Student: The target is a DJ-1/PfpI domain-containing protein from Endogonaceae: MSQKRALVLITDGADEIQVTVTANVLRRANINVVVAGVALKNPAYAECSRGVKIIPDISFEHKTPDWDQVGSQ

The starting nanobody, numbered sequentially like the target, is: QVQLQESGGGLVQAGGSLRLSCAASGNIRSIYIMGWYRQAPGKEREFVAGINSNGYTNYADSVKGRFTISRDNAKNTVYLQMNSLKPEDTAVYYCAVLDLFDSGVGVFLFYWGQGTQVTVSS

None of these binders has been made or tested, so all structures and binding effects are predictions.

What happens to predicted binding when the binder carries N54G?

Tutor: It probably stays level. This CDR2 position makes no steady target contact as asparagine or glycine. The starting design remains our baseline, the best design so far.

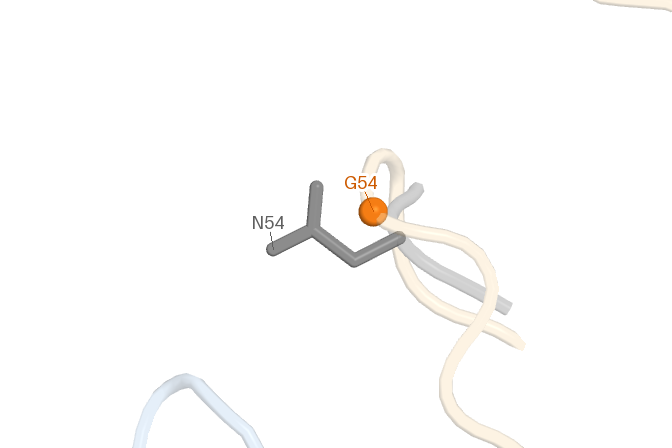
N54G, with no target residue close enough to draw; close-ups show old side chains in gray, new ones in orange and target residues in blue. Here and below, any dashes link polar atoms that lie close in one sampled model; the discussion ignores those that don't recur across predictions.

Student: True or false: the V107Y, F108L, F110M mutant is predicted to bind less tightly than the baseline.

Tutor: True, far less tightly. In the baseline's CDR3, V107 rests on target V8, while F108 and F110 form backbone hydrogen bonds with target L7 and R5, like adjacent strands in a sheet. The mutant has no reliable pose. It may disturb that pairing, but no single change can be blamed.

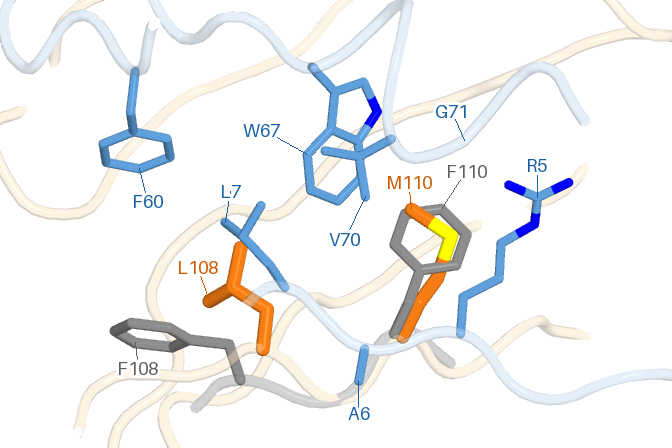
F108L and F110M overlaid on the baseline pose, near target R5, L7, F60 and W67.

Student: How would you tag R29F for predicted binding: better, worse or tie?

Tutor: Much worse. R29, in CDR1, has no steady target contact, yet the mutant cannot be placed confidently. The contacts don't explain this.

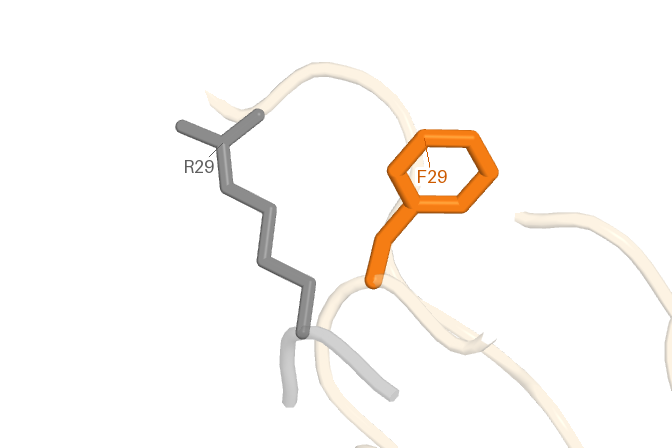
R29F, with no target residue within drawing range.

Student: Is any binding penalty expected from G106Q?

Tutor: None; it's a predicted bonus. This CDR3 position keeps its backbone hydrogen bond to target L9 and now also packs against that leucine. Glutamine probably adds contact surface and restrains a backbone that glycine leaves flexible. This becomes the baseline.

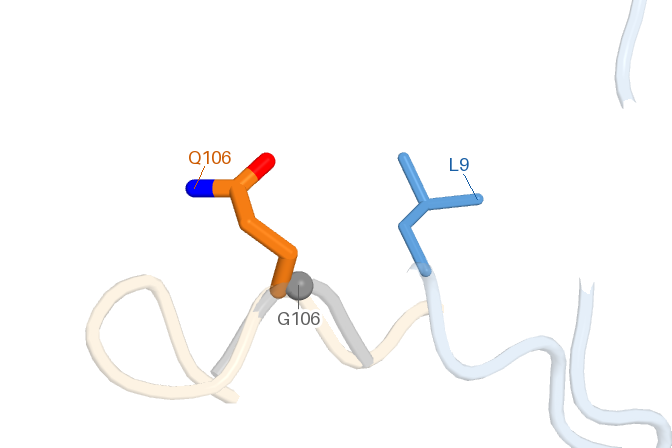
G106Q beside target L9.

Student: Does F108Y give better predicted affinity than the baseline?

Tutor: No, about equal. Tyrosine keeps the backbone bond to target L7 and the contact with L9, adds packing on L7, F60 and H62, and hydrogen-bonds to H62. Meanwhile, binder L98 loses touch with L7. The extra contacts bring no clear gain, so the baseline stays.

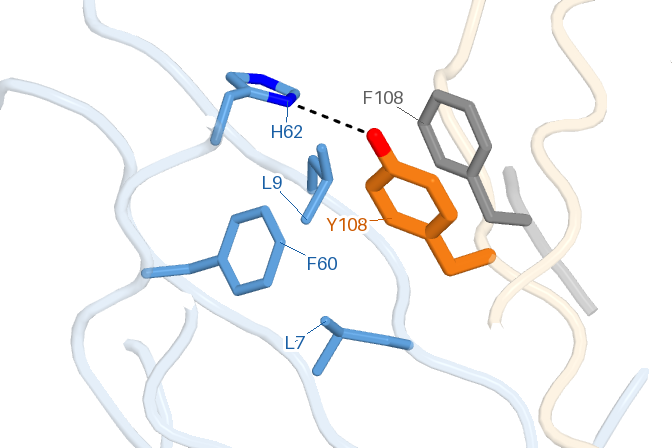
F108Y among target L7, L9, F60 and H62.

Student: What happens to modelled binding with S30G, F108Y and F110V together?

Tutor: It probably improves. Position 30, in CDR1, has no steady contact either way, and 108 keeps its hold on target L7 and L9. Valine at 110 retains the backbone bond and packing with target R5 but gives up W67. Binder L98 also leaves W67, while binder N58 gains contact with it and a bond to the target's K63 backbone.

Valine favors strands, which may help, but the credit can't be divided, and F108Y alone is a tie. All three changes enter the baseline.

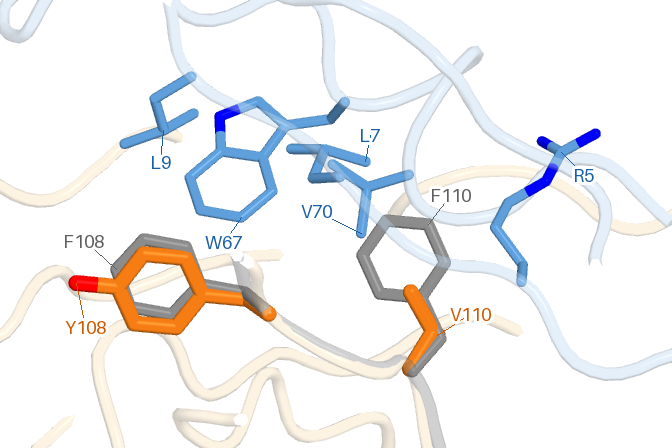
F108Y and F110V with target R5, L7, L9, W67 and V70.

Student: True or false: L109F is expected to bind less tightly than the baseline.

Tutor: True. The larger CDR3 side chain still touches target A6 and also reaches target I31. Other contacts shift both ways, with binder I33 trading target F60 for P65 and binder N58 losing its hold on K63 and W67. The ring may nudge the binder into a poorer fit.

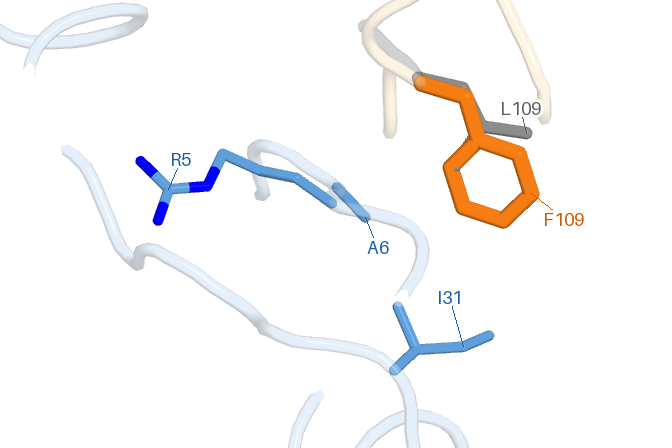
L109F near target R5, A6 and I31.

Student: Is Y32F predicted to be better, worse or a tie?

Tutor: Far worse. Either ring at this CDR1 position lies against target F60. Elsewhere, binder Y37 loses target G71 and binder N58 loses its bond to K63, though other contacts form with P65 and W67. The missing hydroxyl has no identified target partner, so the size of the drop is unexplained.

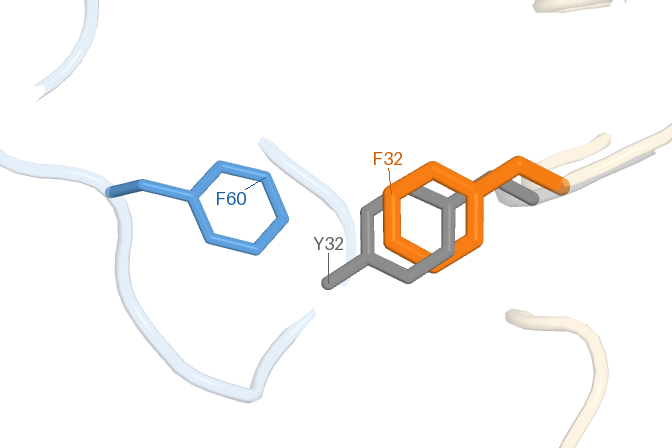
Y32F beside target F60.

Student: Any predicted binding penalty from Y108D?

Tutor: Yes, a large one. The baseline tyrosine pairs with target L7 and covers L9, whereas the mutant has no dependable pose. Aspartate is short, charged and poor at forming strands, so it probably suits this greasy spot badly.

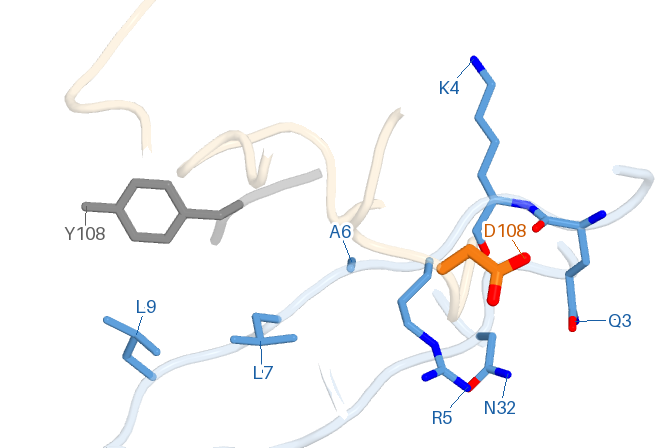
Y108D overlaid on the baseline pose, near target R5, A6, L7 and L9.

Student: Does Y108M raise the computed affinity above the baseline's?

Tutor: No, it comes out much poorer. Methionine keeps the backbone bond to target L7 but packs on F60 instead of L9, and neighboring binder V107 loses target V8. Being hydrophobic is apparently not enough here; a flat ring may seat this stretch better than a flexible chain.

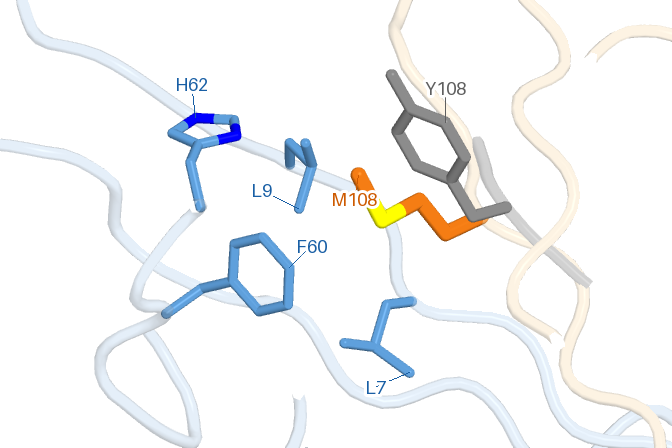
Y108M among target L7, L9, F60 and H62.

Student: What is binding expected to do with L98Y?

Tutor: It probably deteriorates sharply. L98, in CDR3, only grazes target L7, F60 and V70. Tyrosine packs against W67 and V70, but the binder's framework W112 loses target G71. The bulkier residue may crowd the target's helix out of position.

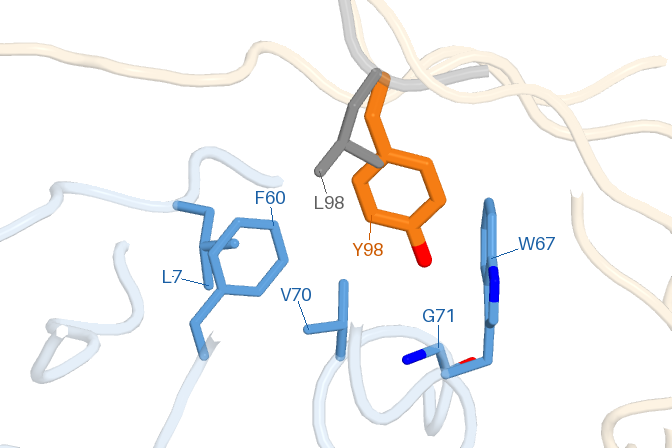
L98Y with target L7, F60, W67, V70 and G71.

Student: True or false: the Y56L, V107F, Y108I mutant binds less tightly than the baseline in the predictions.

Tutor: True, by a wide margin. In the baseline, Y56 in CDR2 touches target H62, V107 touches V8, and Y108 holds L7 and L9. No convincing pose emerges for the mutant. Losing the ring at 108 fits the earlier results, but the other changes could contribute too.

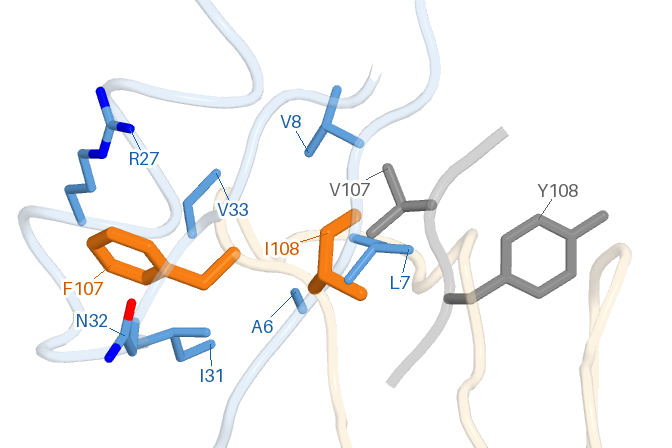
V107F and Y108I overlaid on the baseline pose, near target A6, L7, V8 and I31.

Student: Which predicted tag fits N58T: better, worse or tie?

Tutor: Better. This CDR2 position gives up its hydrogen bond to the target's K63 backbone and stays against W67. Binder I33 gains target P65, framework Y37 gains V70, and framework R45 takes over from Y37 in bonding to the G71 backbone. Compact threonine may let this part of the target settle more snugly. N58T joins the baseline.

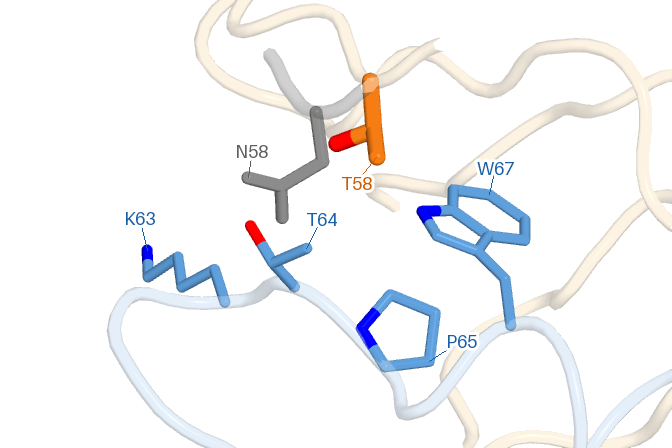
N58T near target K63, T64, P65 and W67.

Student: Is a binding penalty predicted for Y108L, L109V and V110Q together?

Tutor: Yes, a heavy one. The backbone bonds to target L7 and R5 survive, but 108 loses F60, 109 only brushes A6 and R5, and 110 loses V70. Binder R45 also drops its bond to G71, though Y37 gains bonds to G71 and W67. Strand pairing seems to need side-chain packing behind it, but these changes can't be separated.

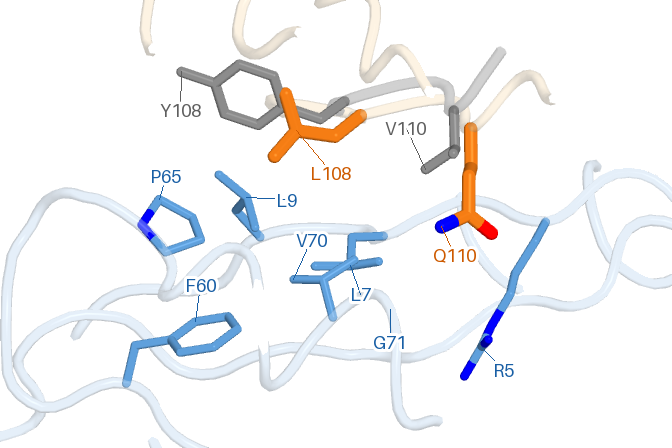
Y108L and V110Q with target R5, L7, L9, F60 and V70.

Student: Does V110D give better modelled affinity than the baseline?

Tutor: No, far poorer. Valine pairs with target R5 and packs against R5 and V70, while the mutant has no trustworthy pose. Aspartate might seem a good match for arginine, but this position probably needs nonpolar packing and a strand-friendly residue more than an opposite charge.

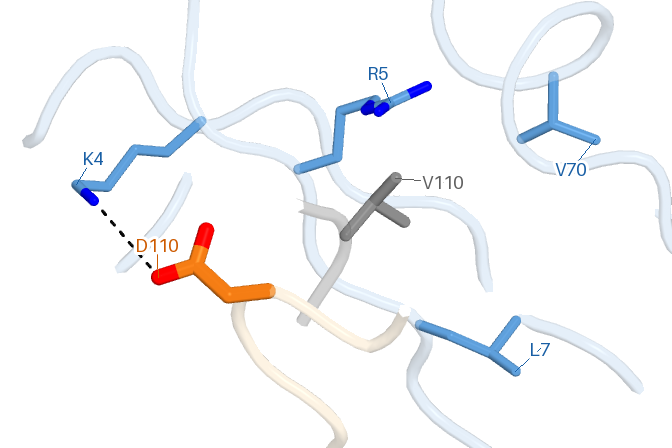
V110D overlaid on the baseline pose, near target K4, R5, L7 and V70.

Student: What happens to predicted binding with V105Y, Y108W and V110D?

Tutor: It probably deteriorates greatly. In the baseline, V105 in CDR3 rests on the target helix at Q18, V19 and T22, while Y108 and V110 pair with the target strand. The mutant's placement is uncertain. V110D is very damaging alone, so this says little about the two larger rings.

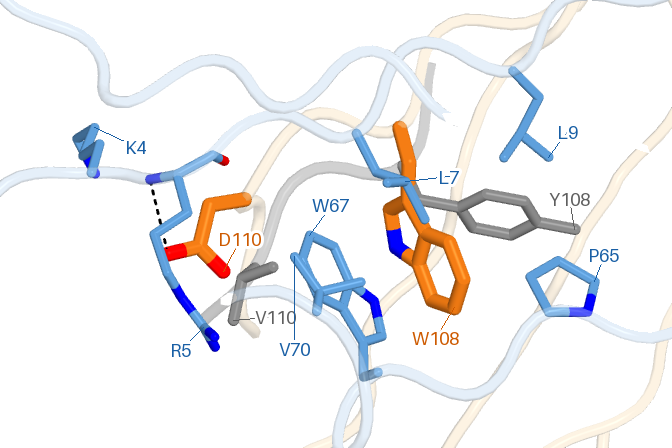
Y108W and V110D overlaid on the baseline pose, near target R5, L7, L9, W67 and V70.

Student: Which design is best overall?

Tutor: The one carrying S30G, N58T, G106Q, F108Y and F110V. It has a confidently modelled interface and far better predicted binding than the start.

Its sequence is: QVQLQESGGGLVQAGGSLRLSCAASGNIRGIYIMGWYRQAPGKEREFVAGINSNGYTTYADSVKGRFTISRDNAKNTVYLQMNSLKPEDTAVYYCAVLDLFDSGVQVYLVYWGQGTQVTVSS

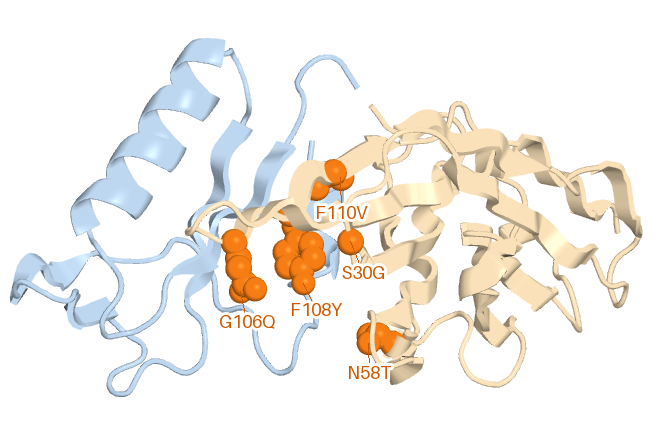
The final complex, with the target in pale blue, the binder in pale orange and side chains that differ from the start as orange spheres.

Student: So what does this target want from a binder?

Tutor: The predictions favor a CDR3 that pairs with the target's strand, with backbone bonds from binder 106, 108 and 110 to target L9, L7 and R5. They prefer glutamine to glycine at 106, phenylalanine or tyrosine at 108, and leucine to phenylalanine at 109. A hydrophobic residue suits 110, with valine in the best design. Binder V105 and V107 add packing on the target's helix and V8, though neither is changed alone.

A second patch centers on target W67, held by binder I33, Y37, F47 and T58, with R45 and W112 at target G71 and N52 bonding to H62 and T64. There, threonine is favored over asparagine at 58.

The predictions argue against aspartate at binder 108 or 110, methionine at 108 and tyrosine at 98. They also favor keeping the binder's R29 and Y32, for reasons the contacts leave unclear.